The target was a bacterial NAD(P)H dehydrogenase (quinone), or possibly one domain of it. The site was a largely hydrophobic surface formed by a β-strand and the helices on either side of it. All structures and outcomes here came from computational prediction and were not tested by experiment.

Target sequence: MFHGKTAMVVVTTGTSEDTYAPDGIDGDILSVLWPIHNGLLRYTGFDVLHPYMAYMPARLEVEGRAAQLAGYKARLQNLSETPRLFFHPAADYGPDERLKPGVQARSGVQRNV

Starting binder, 65 residues: NYLFLFIAIFTPGEPNEDAPVDEKFLNDEPDTPEERVDAKLLKEMAKLTLKVPLETEPIFIKIYQ

Computed backbone of the complex, before any changes:
């Protein structure tokens, strides 16, 4: 399955997926989770899987929550196929600790400026 | 608004499906009825996580926005 330590964040939210869109009032979900994904997990050497998101379970009917649980079970049954989050290796950063000129930002959180 | 979450850690090792989920985190917080729905679902997902044939450990966090 895995040869080293691997982590996945599993999340429920009080509001819909729309509030966590890039222009949503709560901000892009990967940006919200960045301190955990990058600051905690990447920093301590985990391979980090894409998070499992169960948006607004309290606002769904019981069938919706059952579907969220079934979706999680399916994620676990196919865990090795779950995409990893990408983090730039150290070589992508210059002495100012910013991405080097010409390196395309690929984390989904960082941007070229 | 709020986010509740756990971090599922998977390492090569003996399965630990009998390990307890830390219900103190889920039961001792002053939660609203809606937040209790979230906590219950997370507890169920954590129990499923322990059934994966790997050593697992869920770590729970609540974020209020």

The binder's first strand, N1 to T11, paired with the target's strand through backbone hydrogen bonds. Its helix lay alongside, with residues between E34 and T49 facing the target, and a second strand supplied Q65. Each design added mutations to the parent sequence, meaning the best binder found up to that point. Below, target residues are labelled as such, and all others belong to the binder.

With D18N+K24E+D38S+T49S, the binder was predicted to bind more tightly. In the helix, D38 had hydrogen-bonded to target T12 and rested against target P57, whereas the smaller serine only grazed them. S49 kept the hydrogen bond to target Y72, and loop positions 18 and 24 made no lasting contact before or after. Removing a partly buried charge at 38 may have helped, but no mutation was tested alone. This design became the parent sequence.

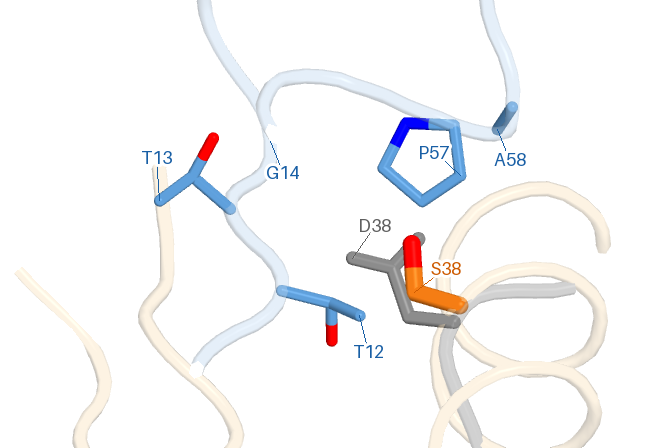
D38S near target T12, T13, P57 and A58, with the old side chain in gray, the new one in orange and target residues in blue. These views use one predicted model apiece and draw its polar contacts as dashes; some don't hold up in repeat predictions, and the text doesn't count them.

Y2V+F10L was predicted to destabilize the complex severely. The mutations sat near opposite ends of the first strand. Y2 had lain against target T13 and G14, with a backbone hydrogen bond to the latter, and valine lost that bond and most of the contact. F10 had nestled among target F2, M8 and L79, and leucine no longer reached target F2. Both ends may need a larger side chain.

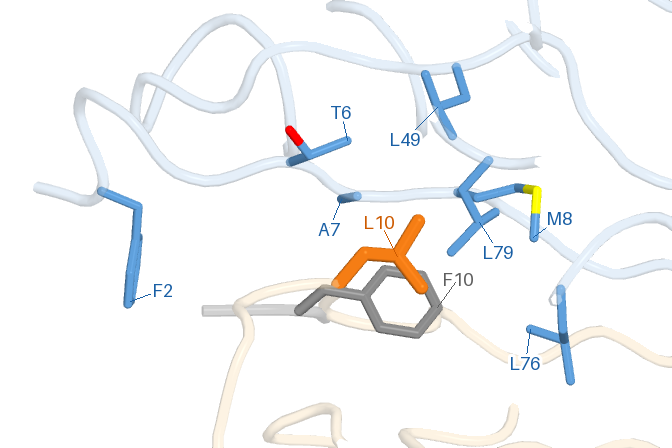
F10L among target F2, T6, M8, L76 and L79.

The L5K+F10H+L41I form gripped the target far less tightly in the model. Lysine gave up the contacts of L5 with target V9, V11 and I36, and histidine lost those of F10. In the helix, I41 still met target P57, Q68 and L69, but the binder as a whole shifted. The likeliest cause was placing charged or polar groups against hydrophobic surfaces, where they shed water without finding a partner.

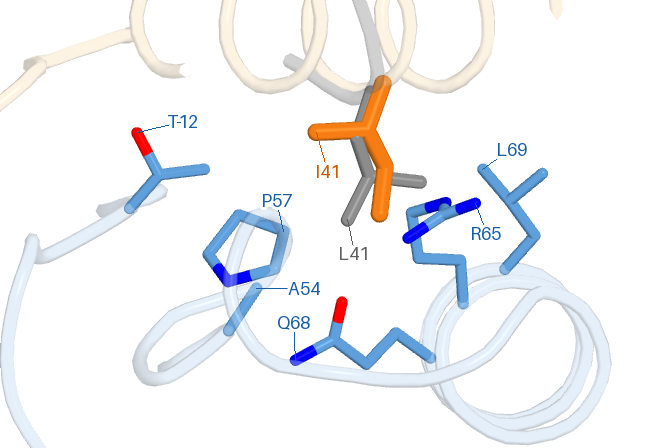
L41I beside target P57, R65, Q68 and L69.

After E29P+E55R, the binder showed a predicted gain in affinity. Position 29, in a loop, and position 55, in the second strand, had no stable contact with the target in either form. The backbone of S38 gained a hydrogen bond to target T12, but the contacts did not clearly explain the result. Proline may have stiffened the loop. Both mutations joined the parent sequence.

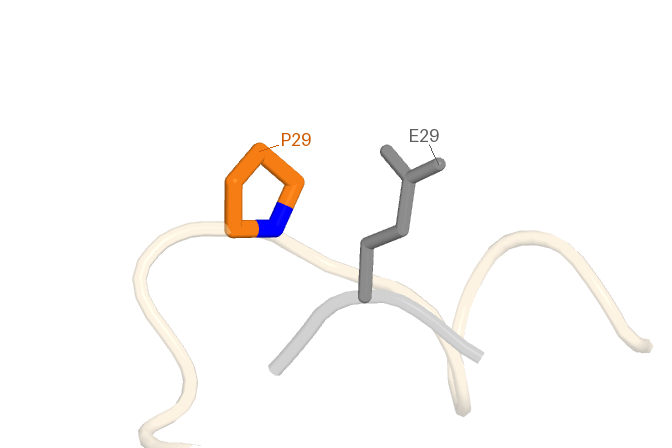
E29P, with the old binder overlaid on the new pose and no target residue near enough to draw.

The modelled interaction of the P12E+E34Q variant kept about the strength of the parent sequence. P12, just past the first strand, had touched target H3 and G4, which glutamate only brushed. Q34 met target A58 as E34 had. Neither the proline ring nor the charge at 34 seemed essential, and the parent sequence stayed as it was.

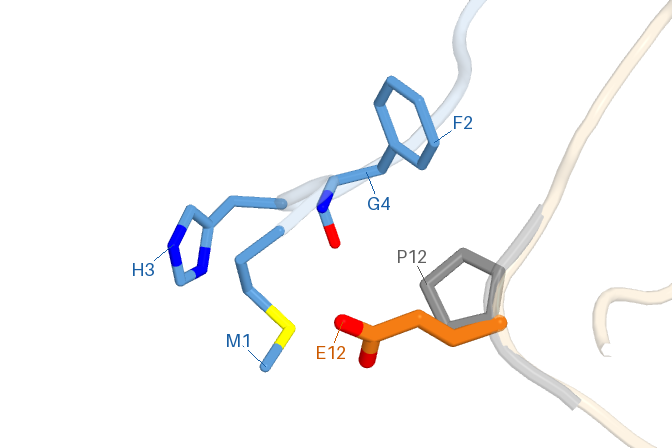
P12E next to target M1, F2, H3 and G4.

With L3W+I7V+F10Q+E34N, the binder was expected to bind much less tightly. L3 had fitted among target V11, T13, Y20 and V32, and the bulkier tryptophan lost the last two. Shortening I7 to valine gave up target I36. Q10 kept its backbone hydrogen bond to target T6 but none of the hydrophobic contacts, while N34 still reached target A58. Strand pairing probably could not make up for poorly fitting side chains.

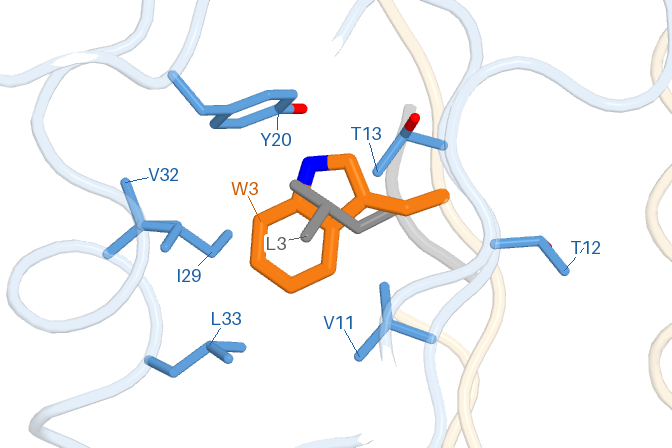
L3W among target V11, T13, Y20, I29 and V32.

T11V+L41F+L48I destabilized the predicted complex. V11 touched target K5 as threonine had. In the helix, F41 kept the leucine's partners and added target R65, while I48 traded target L69 for target L76. A salt bridge appeared between E34 and target R59, but N1, Y2 and F6 each lost a contact. The ring at 41 or the β-branched residue at 48 may have changed how the helix sat.

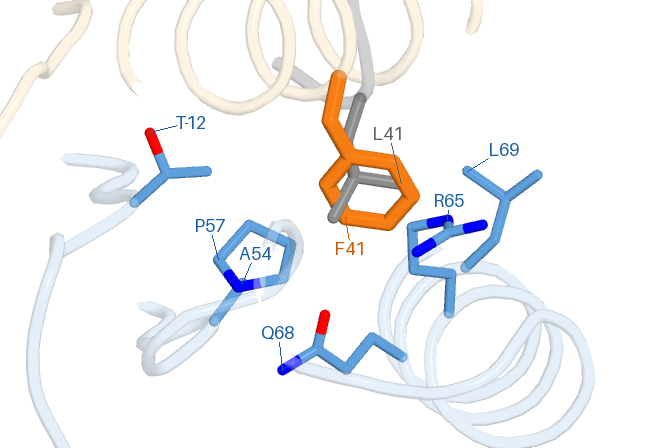
L41F beside target P57, R65, Q68 and L69.

The Y2W+F6Y+F10V+V52I form had a far weaker predicted grip. W2 preserved the contacts with target T13 and G14, and I52, in a loop, still met target L76. Y6 stayed against target V10 but lost the contact of F6 with target Y72. Valine at 10 kept only the backbone hydrogen bond. It was hydrophobic, but apparently too short to reach target F2, M8 and L79.

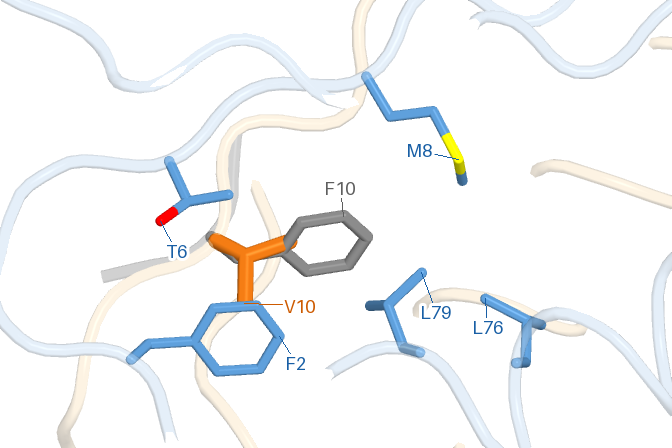
F10V facing target F2, T6, M8, L76 and L79.

After F4L+P12Q+E34P+Q65V, the model gave a large loss in affinity. L4 kept the backbone pairing with target T12, but Q12 let go of target H3 and G4, and P34 only skimmed target A58. At the binder's C-terminus, valine replaced the hydrogen bond from Q65 to target Y20 with simple contact against target Y20 and D26. That lost bond may have mattered, as may the loss of the ring at 4.

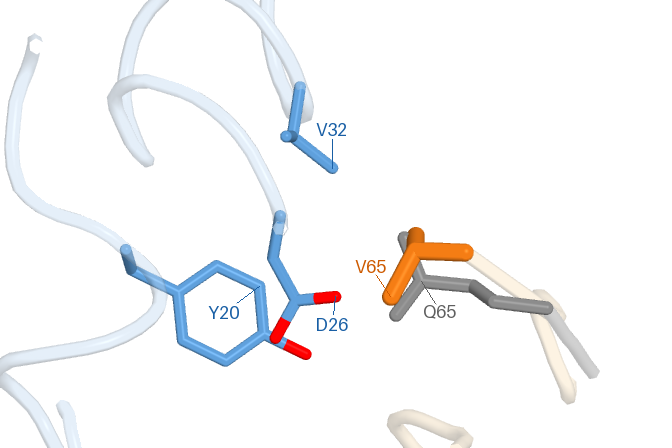
Q65V near target Y20, D26 and V32.

The computed interaction of the Y2L+F6T+Q65N variant lost strength against the parent sequence. Like valine earlier, leucine at 2 lost the backbone hydrogen bond to target G14. T6 stayed paired with the target's strand, but its side chain reached neither target V10 nor target Y72. Asparagine, one carbon shorter than glutamine, no longer hydrogen-bonded to target Y20. All three side chains were smaller, and the lost reach plausibly added up.

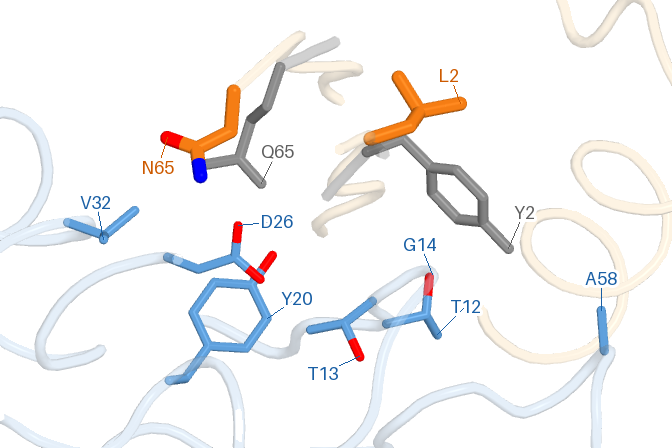
Y2L and Q65N with target T13, G14, Y20, D26 and V32.

With Y2F+L48V+I63T, the binder appeared in the model to bind less tightly. F2 retained the tyrosine's contacts, as W2 had, suggesting that a flat ring suits the surface at target G14, which has no side chain. V48, like I48, exchanged target L69 for target L76. In the second strand, T63 lost a faint contact with target I36, and the nearby Q65 lost its hydrogen bond to target Y20. These changes offered a likelier explanation than the missing hydroxyl at 2.

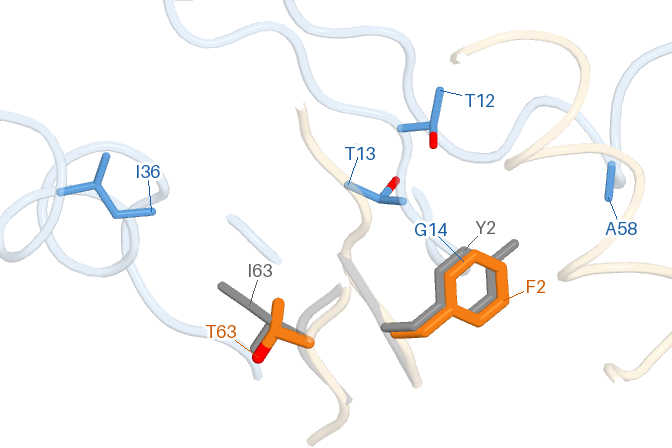
Y2F and I63T with target T12, T13, G14 and I36.

L3F+F4V+T11I was computed to destabilize the complex. F3 kept the leucine's partners and also reached target I29, V4 remained paired with target T12, and I11 drew back from target K5. However, N1 lost its hold on target T15, and Y2 lost its backbone bond to target G14. Extra contact at one position thus came with a looser strand tip, perhaps because the ring crowded its pocket.

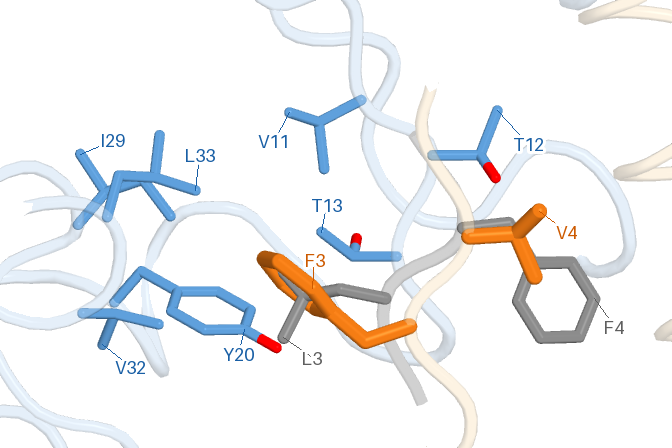
L3F and F4V with target V11, T12, T13, Y20, I29 and V32.

The Y2F+L3I+F6Y+M45F form was predicted to grip far less tightly. F2 again preserved its contacts, but I3 kept only target Y20, and Y6 again lost target Y72. In the helix, M45 had lain among target V10, Y52 and Y72, and phenylalanine added target A54, Q68 and L69. A rigid ring may fit this space less well than flexible methionine, although the poorly filled pocket at 3 could equally have been responsible.

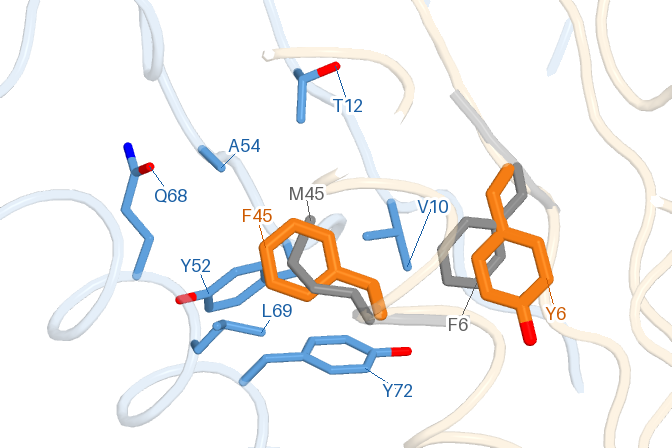
M45F and F6Y with target V10, Y52, A54, Q68, L69 and Y72.

After P30D+R36K+P58L, the binder's expected affinity rose. These positions lay in a loop, the helix and the second strand, respectively, and none had a lasting target contact before or after. Elsewhere some contacts even disappeared, including that of F6 with target Y72. The interface therefore did not explain the gain, which may have come from the binder's own fold. All three mutations entered the parent sequence.

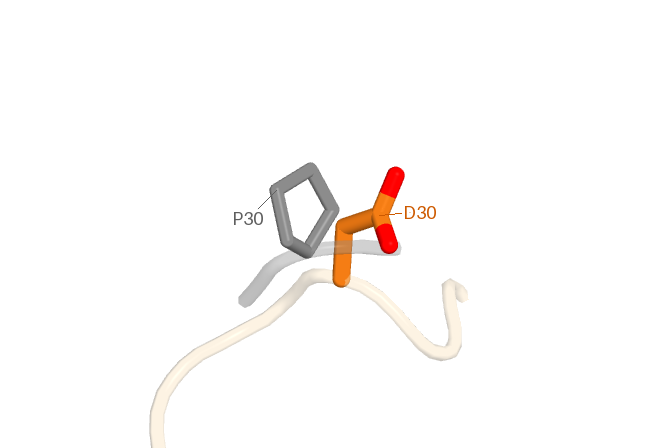
P30D, with no target residue near enough to draw.

The interaction of the F6W+M45Y+L48F+Q65L variant lost a great deal of predicted strength. W6 reached target Y72, and Y45 spread onto target A54 and L69 and hydrogen-bonded to the backbone of target Q68. F48 lost target Y72, while L65 touched target Y20 but could not hydrogen-bond to it. Enlarging three side chains around target Y72 may have overfilled the space between the binder's strand and helix.

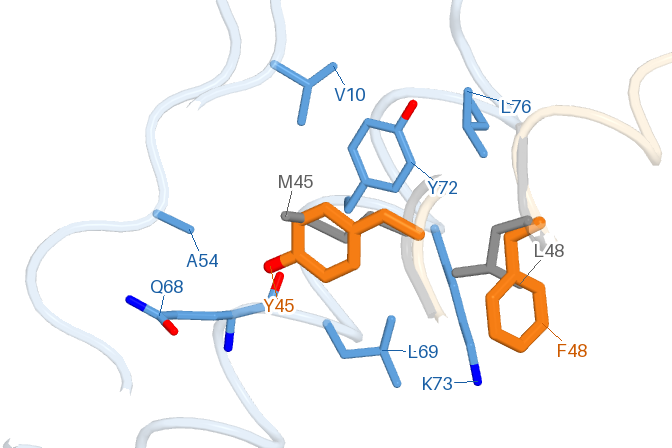
M45Y and L48F with target V10, A54, Q68, L69, Y72 and K73.

With E44N+L48F+L54M, the binder was predicted to bind about as tightly as the parent sequence. N44 met target L69 as glutamate had, F48 again kept target L69 and K73 but not target Y72, and M54 lost the loop's contact with target F2. Phenylalanine at 48 thus seemed tolerable, and was unlikely to explain the previous design's loss by itself. These mutations were not kept.

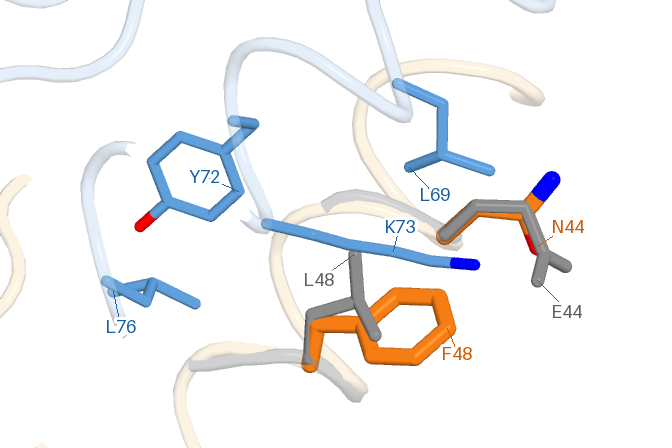
L48F and E44N beside target L69, Y72, K73 and L76.

The best design overall was D18N+K24E+E29P+P30D+R36K+D38S+T49S+E55R+P58L. It had a confidently modelled interface and was predicted to bind far better than the starting binder.

Final binder: NYLFLFIAIFTPGEPNENAPVDEEFLNDPDDTPEEKVSAKLLKEMAKLSLKVPLRTELIFIKIYQ

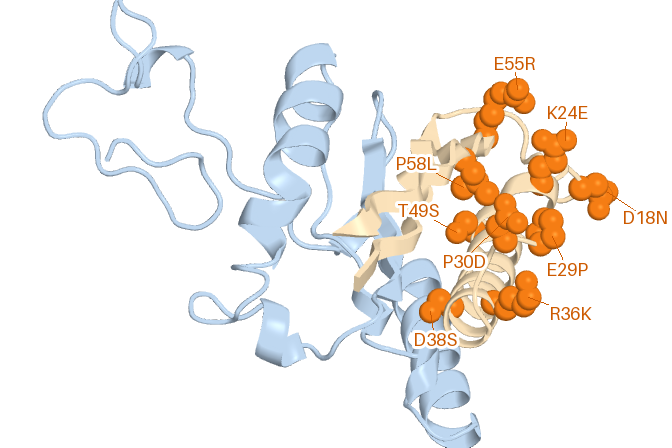
The final complex, with the target in pale blue, the binder in pale orange and side chains that differ from the start as orange spheres.

Because mutations always came in groups, the preferences of single positions remained inferences. The predictions favored a first strand paired along target T6 to G14, with closely fitting hydrophobic side chains. These were an aromatic ring at 2, leucines at 3 and 5, isoleucine at 7 and phenylalanines at 4, 6 and 10. Every design that replaced F10, which sat against target M8 and L79, fell far behind.

In the helix, the predictions favored leucine at 41, methionine at 45 and leucine or phenylalanine at 48, together covering target P57, L69 and Y72. The gains came with serine at 38, a hydroxyl at 49 for target Y72, and changes away from the interface, while glutamine remained at 65 to hydrogen-bond with target Y20. The changes to avoid, by these predictions, were polar or shortened side chains in the strand's hydrophobic positions, β-branching at 48, and added bulk at 3, 6, 41 or 45, even when it made new contacts.